# Designing an antibody against Immunity protein 35

The target is Immunity protein 35 from Eubacteriales, possibly just one domain of it. The binder is an antibody Fv, numbered sequentially along each chain.

Target sequence: MISFEEALEIARQRKEKIDNCTEYENAFVFGFSGDEGYVGGYGHTPVVIRKEDGRVLTMPEFICDGIGKEIRSFDI

Starting design: VH: QVQLVQSGSELKKPGASVKVSCKASEYINEDALNNWVKQAPGQGFEWMGWIEQKFNGTTYAQGFTGRFVFSLDTSVSTAYLQISSLKAEDTATYYCANFYRPEKNYWGQGTTVTVSS VL: DVVMTQTPPSLPVNPGEPASISCRSSQSLVASSGNILLHWYLQKPGQSPQLLIYKVSNRASGVPDRFSGSGSGTDFTLKISWVEAEDVGVYFCSQQQGDPATFGGGTKLEIK

Predicted structure:
Amino acid sequence: MISFEEALEIARQRKEKIDNCTEYENAFVFGFSGDEGYVGGYGHTPVVIRKEDGRVLTMPEFICDGIGKEIRSFDI
Amino acid sequence: QVQLVQSGSELKKPGASVKVSCKASEYINEDALNNWVKQAPGQGFEWMGWIEQKFNGTTYAQGFTGRFVFSLDTSVSTAYLQISSLKAEDTATYYCANFYRPEKNYWGQGTTVTVSS
Amino acid sequence: DVVMTQTPPSLPVNPGEPASISCRSSQSLVASSGNILLHWYLQKPGQSPQLLIYKVSNRASGVPDRFSGSGSGTDFTLKISWVEAEDVGVYFCSQQQGDPATFGGGTKLEIK
Repeated sequence: MISFEEALEIARQRKEKIDNCTEYENAFVFGFSGDEGYVGGYGHTPVVIRKEDGRVLTMPEFICDGIGKEIRSFDI
Repeated sequence: QVQLVQSGSELKKPGASVKVSCKASEYINEDALNNWVKQAPGQGFEWMGWIEQKFNGTTYAQGFTGRFVFSLDTSVSTAYLQISSLKAEDTATYYCANFYRPEKNYWGQGTTVTVSS
Repeated sequence: DVVMTQTPPSLPVNPGEPASISCRSSQSLVASSGNILLHWYLQKPGQSPQLLIYKVSNRASGVPDRFSGSGSGTDFTLKISWVEAEDVGVYFCSQQQGDPATFGGGTKLEIK
């Protein structure tokens, strides 16, 4: 199991701006909130980090077996 | 059982715009990615991307990053696909779909957009 | 992009005969989660697609036992052990491991 700080470090390697986290039983989901009202154009996806081993998942990978219960959500 | 009901088929001229709606019979929850898929006449399926509410995530496939816009209105459980500056090559049936969860595999009935002069 | 090559493009069969449809991917299909996200769909005439087989070999709810899937790496097969009239339509394989999700070109199954 990886820590929140380890997961945040992995997420920041993929995205420069990370300003929130939603924690699930099996994963941390890191987002960025700079584009309120975002519509169309390029991709805008969260960074999903599996707690078991720190592997980065796509959103399809994260949801295909069920995403489980949300534990908490907070700003970074 | 969720049902996805799409708006009716449309006949358009080149250069016009179209907005296809996709209404879910039940609340769209956080484990649903609202995909859009194109099927040109006599051809297979082409994934266009998805949009989801919980994290404001949106992904467009490479060929769909310009004139194509996904949006959601969660108050009425409806996803939208808008295509601007319509071209003849946009003639196709467009499907909304949730398909990454096997037990939540839902497709709309399709909306045929025909673009002709 | 992962190209899915599907054969045959057309498959006429008599009722009661077996059928087999092949799907080959341009790359090995192993997601970072360890799953193989290769699925089979049927689009019956005038209908939207319906899921038949997910993750290579798992039948979707309500799908008869006569449908089965197999394969690994780049080669995948859908088999129908006994074709019935209700099976008419176009069959598609799909990989959904990442961007973009891609589909095979389809196999039109017809009753002779």

The site spans a helical stretch around M59, P60 and I63, strand residues including Y24 and V29, and a glycine-rich loop running through H44. Every structure and outcome here is a computed prediction, not an assay result. Each mutant is compared with the baseline, the best design so far.

## 1. Heavy-chain L33F + W50M

Problem: Heavy-chain L33 rests on target M59, P60 and I63, and W50 on T45 and M59. What happens when the aromatic and aliphatic roles swap?

Solution: By the model, the mutant is much less likely to bind. F33 loses P60, M50 only grazes the target, and the antibody shifts. Shape probably matters here as well as hydrophobicity.

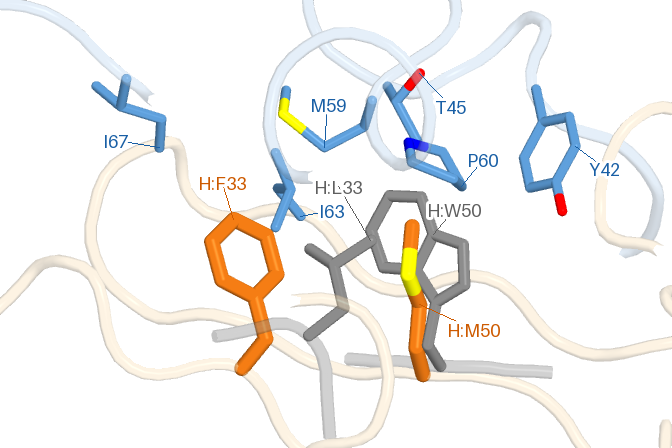
Heavy-chain L33F + W50M near target T45, M59, P60 and I63, with old side chains gray, new ones orange and target residues blue. Here and below, any dashes link polar atoms that lie close in one sampled model; the description keeps to bonds found in a majority of the models.

## 2. Heavy-chain E52Y + light-chain Q97N

Problem: Heavy-chain E52 brushes target M59, while light-chain Q97 brushes T58 and E61. How do a ring and a shorter amide fare?

Solution: Predicted binding becomes less likely. Y52 packs against M59, but heavy-chain F55 loses that contact, and N97 makes no lasting one. The tyrosine may simply displace a neighbor.

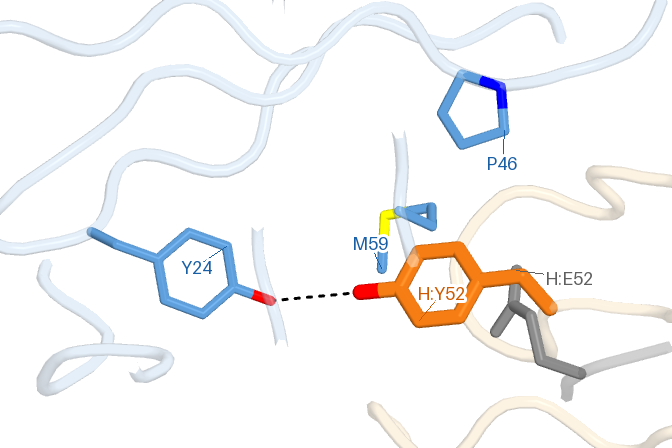
Heavy-chain E52Y with target Y24, P46 and M59.

## 3. Heavy-chain G57P + T58R

Problem: Heavy-chain G57 skims target H44, and T58 pairs with it backbone to backbone. What do proline and arginine do here?

Solution: The modelled chance of binding falls sharply. P57 meets target E36, but R58 loses the H44 bond and the antibody repositions. Proline may forbid a backbone shape that glycine allows.

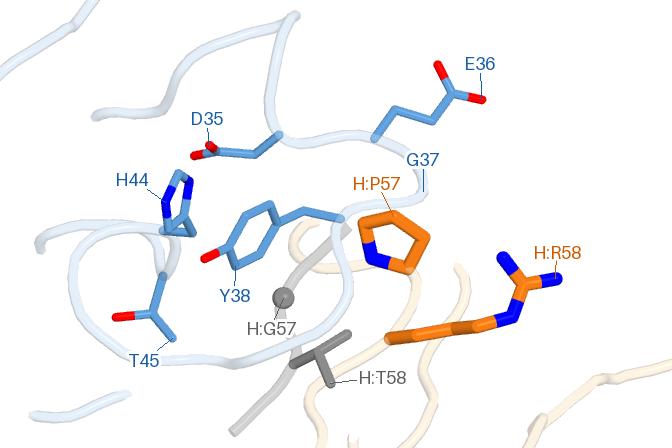
Heavy-chain G57P + T58R with target E36, G37, Y38 and H44.

## 4. Heavy-chain L33Y + T58Y

Problem: Heavy-chain L33 covers target M59, P60 and I63, and T58 bonds to H44. How do tyrosines compare?

Solution: This mutant is less likely to bind, by the model. Y58 keeps the H44 bond and adds one to the target Y38 backbone. Y33 misses P60, as F33 did, hinting that a ring fits poorly there.

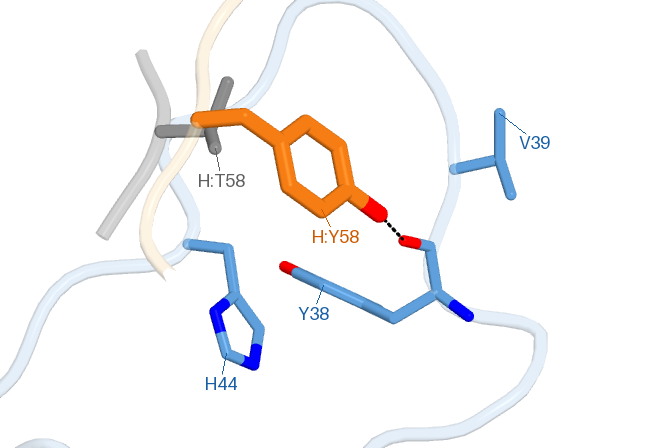
Heavy-chain T58Y with target Y38, V39 and H44.

## 5. Heavy-chain F55M + R101F

Problem: Heavy-chain F55 lies against target T22, Y24, V29, P46 and M59, and R101 against I63, C64 and G66. What follows from these hydrophobic replacements?

Solution: The model makes binding far less likely. M55 retains only V29 and P46, F101 loses G66, and light-chain K55 loses its salt bridge to target D65. Either substitution could be responsible.

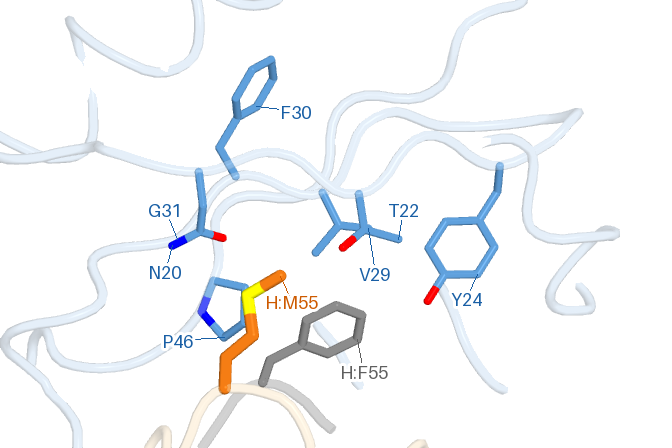
Heavy-chain F55M with target T22, Y24, V29 and P46.

## 6. Heavy-chain Y100F + light-chain N35Q

Problem: Heavy-chain Y100 contacts target P60 and I63, and light-chain N35 grazes C64 and D65. What comes of removing a hydroxyl and lengthening an amide?

Solution: The predicted likelihood of binding hardly moves, so the baseline stays. F100 keeps P60 but loses I63, while Q35 hydrogen-bonds to the target E61 backbone. Gains and losses may cancel.

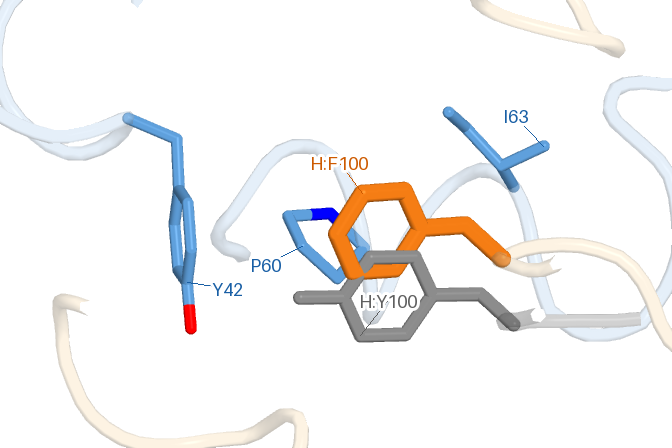
Heavy-chain Y100F with target Y42, P60 and I63.

## 7. Heavy-chain E52F + N56T

Problem: Heavy-chain E52 sits at the edge of target M59, and N56 hydrogen-bonds through its backbone to H44. How does this pair respond?

Solution: The mutant is modelled as less likely to bind. F52 packs on M59, and T56 touches target E36 but lacks the H44 bond. The added packing may not repay the lost polar interaction.

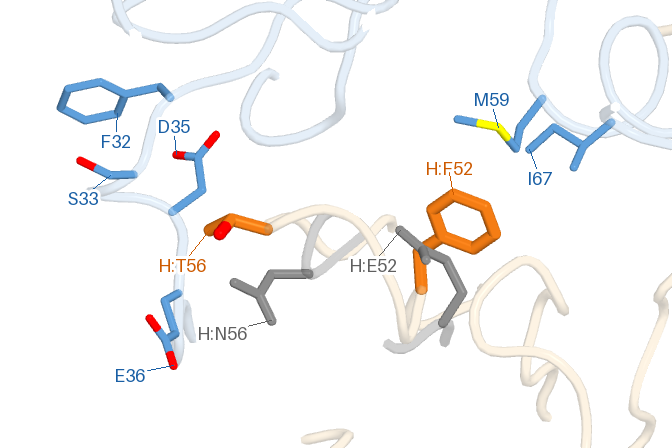
Heavy-chain E52F + N56T with target D35, E36 and M59.

## 8. Heavy-chain D31E + T59V

Problem: Heavy-chain D31 leans on target I67, and T59 just reaches T45. What do these modest changes bring?

Solution: By the model, binding is about as likely as before, and neither substitution is kept. E31 adds a hydrogen bond to the I67 backbone, and V59 meets target Y42. Extra contacts need not mean a better design.

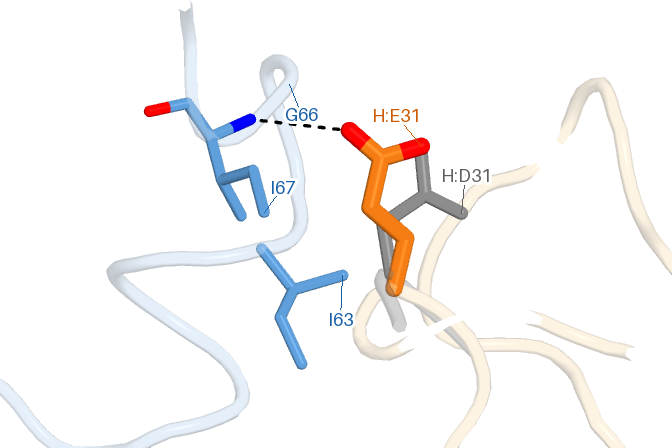
Heavy-chain D31E with target I63, G66 and I67.

## 9. Heavy-chain F55S + light-chain A31N

Problem: Heavy-chain F55 covers the target patch around Y24 and V29, and light-chain A31 touches E61. What happens with polar residues at both?

Solution: Binding is predicted to be less likely. N31 hydrogen-bonds to target D65, but S55 only brushes P46. Serine is probably too small to cover the patch.

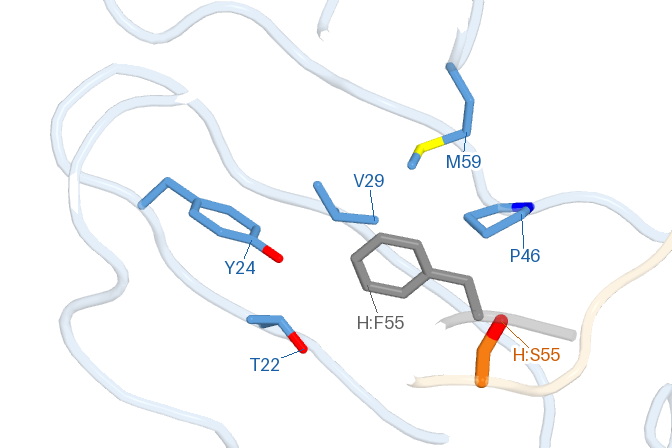
Heavy-chain F55S with target T22, Y24, V29, P46 and M59.

## 10. Heavy-chain P102A + light-chain S32A

Problem: Heavy-chain P102 grazes target C64, and light-chain S32 hydrogen-bonds to E61 through both backbone and side chain. What do alanines do?

Solution: The mutant is more likely to bind, by the model, and becomes the baseline. A102 packs on C64 and pairs with its backbone, plausibly using the amide hydrogen that proline lacks. A32 bonds through its backbone to target R50 and E61 and touches R55. Either substitution, or both, may supply the gain.

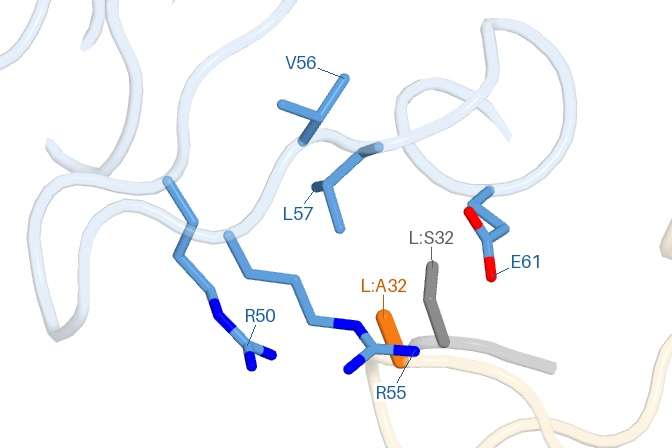
Light-chain S32A with target R50, R55 and E61.

## 11. Heavy-chain F55L + T59D

Problem: Heavy-chain F55 still spans target T22, Y24, V29, P46 and M59, while T59 skims Y42 and T45. How do leucine and aspartate compare?

Solution: The model rates binding less likely. D59 packs against T45, but L55, like methionine earlier, holds only V29 and P46. Reaching Y24 seems to take a flat ring.

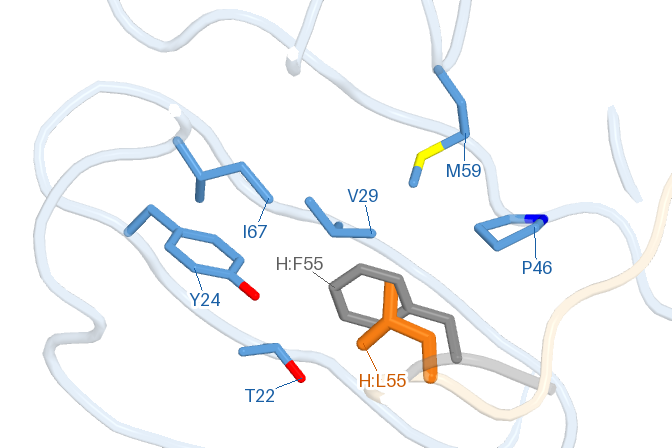
Heavy-chain F55L with target T22, Y24, V29 and P46.

## 12. Heavy-chain D31W + T59H

Problem: Heavy-chain D31 touches target I67, and T59 lies loosely by Y42 and T45. What is the effect of rings at both?

Solution: The computed likelihood of binding drops. W31 still contacts only I67, and H59 scarcely reaches T45. The added bulk finds no new partner, though the contacts do not explain the decline.

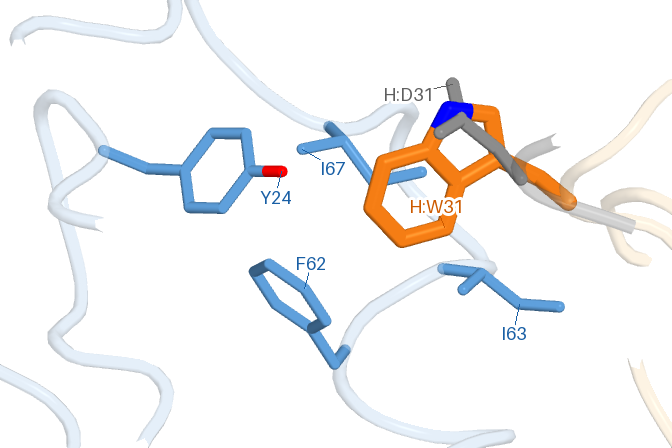
Heavy-chain D31W with target Y24, I63 and I67.

## 13. Heavy-chain D31H + T58Q

Problem: Heavy-chain D31 rests on target I67, and T58 pairs with the H44 backbone. What do histidine and glutamine offer?

Solution: Binding becomes more likely in the model, and both substitutions join the baseline. H31 keeps I67 while packing against and hydrogen-bonding to target Y24. Q58 keeps the H44 bond and packs on Y38. Heavy-chain N56 now bonds to the backbones of target D35, E36 and Y38. The pair probably settles both loops, though their shares cannot be separated.

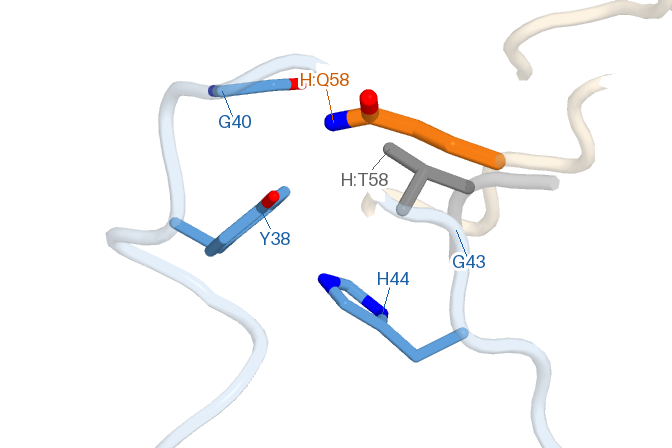
Heavy-chain T58Q with target Y38, G40, G43 and H44.

## 14. Heavy-chain E52L + light-chain Q97R

Problem: Heavy-chain E52 brushes target M59, and light-chain Q97 now hydrogen-bonds to E61. What changes with leucine and a positive charge?

Solution: This mutant is much less likely to bind, according to the model. L52 packs on M59 while heavy-chain L33 loses it. R97 gains a backbone bond to target T58 but gives up E61 and sits near target R55, where repulsion is a plausible cost.

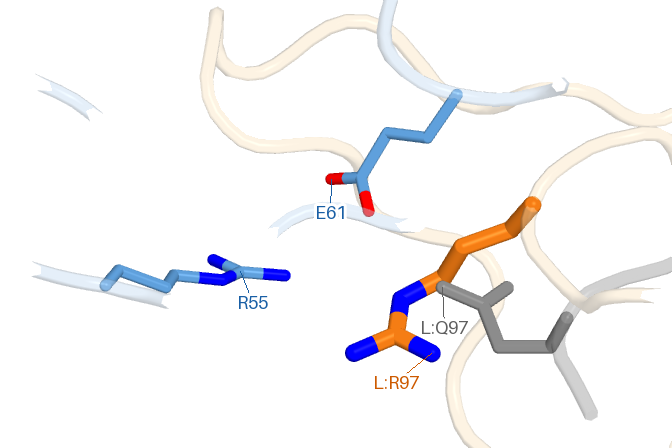
Light-chain Q97R with target R55 and E61.

## 15. Heavy-chain E52L + F55H

Problem: Heavy-chain E52 lies just off target M59, and F55 now covers T22, Y24, V29 and P46. How does leucine fare alongside a polar ring?

Solution: The prediction is that binding is less likely. L52 meets M59, and H55 keeps the patch and hydrogen-bonds to Y24. Heavy-chain N56 loses its bonds to target D35, E36 and Y38. Every replacement of E52 so far accompanies a decline, making L52 suspect.

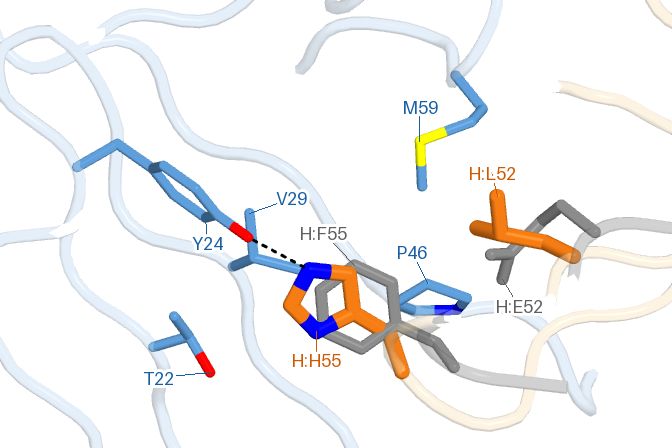
Heavy-chain E52L + F55H with target Y24, V29, P46 and M59.

## 16. Heavy-chain F55H + F99K

Problem: Heavy-chain F55 covers the target Y24 patch, and F99 rests on P60 and I63. What happens when histidine comes with lysine instead?

Solution: The mutant is about equally likely to bind, by the model, and the baseline stands. H55 again bonds to Y24, while K99 keeps only I63. The same N56 bonds disappear, so their loss alone seems not to explain the previous decline, which points further toward L52.

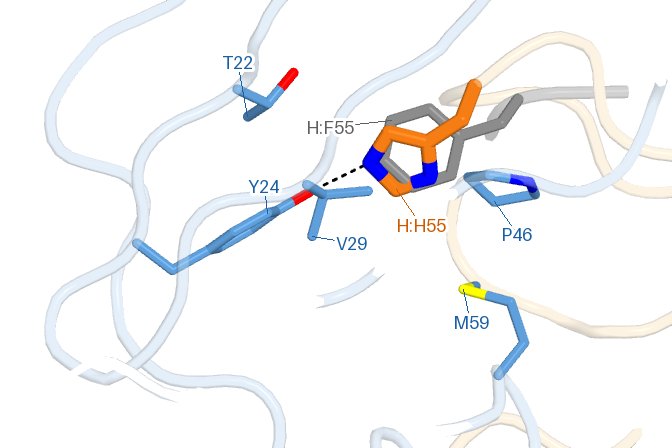
Heavy-chain F55H with target T22, Y24, V29 and P46.

## What this target wants

The best design is mutant 13, carrying heavy-chain D31H + T58Q + P102A and light-chain S32A. It is predicted to be more likely to bind than the start, with a confidently modelled interface.

Final design: VH: QVQLVQSGSELKKPGASVKVSCKASEYINEHALNNWVKQAPGQGFEWMGWIEQKFNGQTYAQGFTGRFVFSLDTSVSTAYLQISSLKAEDTATYYCANFYRAEKNYWGQGTTVTVSS VL: DVVMTQTPPSLPVNPGEPASISCRSSQSLVAASGNILLHWYLQKPGQSPQLLIYKVSNRASGVPDRFSGSGSGTDFTLKISWVEAEDVGVYFCSQQQGDPATFGGGTKLEIK

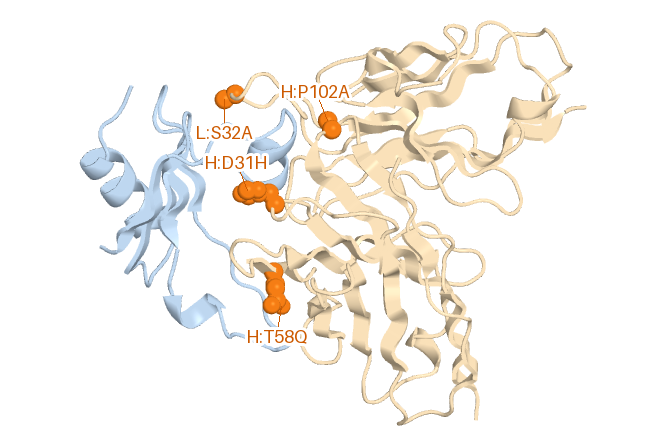
The whole final complex, with the target pale blue, the binder pale orange and side chains that differ from the start as orange spheres.

Since substitutions came in pairs, individual preferences are inferences. The predictions favor heavy-chain L33 and W50 over the target's nonpolar surface around M59, and a flat ring at heavy-chain 55 against Y24, V29 and P46.

Around that core, they favor polar heavy-chain H31 by target Y24, and heavy-chain Q58 and A102 pairing with the backbones of H44 and C64. Light-chain A32 sits against target R55, and light-chain Q97 bonds to E61. Heavy-chain K54 and light-chain K55 form salt bridges with target E70 and D65, respectively.

The predictions argue against rings at heavy-chain 33, hydrophobic replacements for heavy-chain E52, non-aromatic residues at heavy-chain 55, heavy-chain G57P + T58R, and a positive charge at light-chain 97 beside target R55.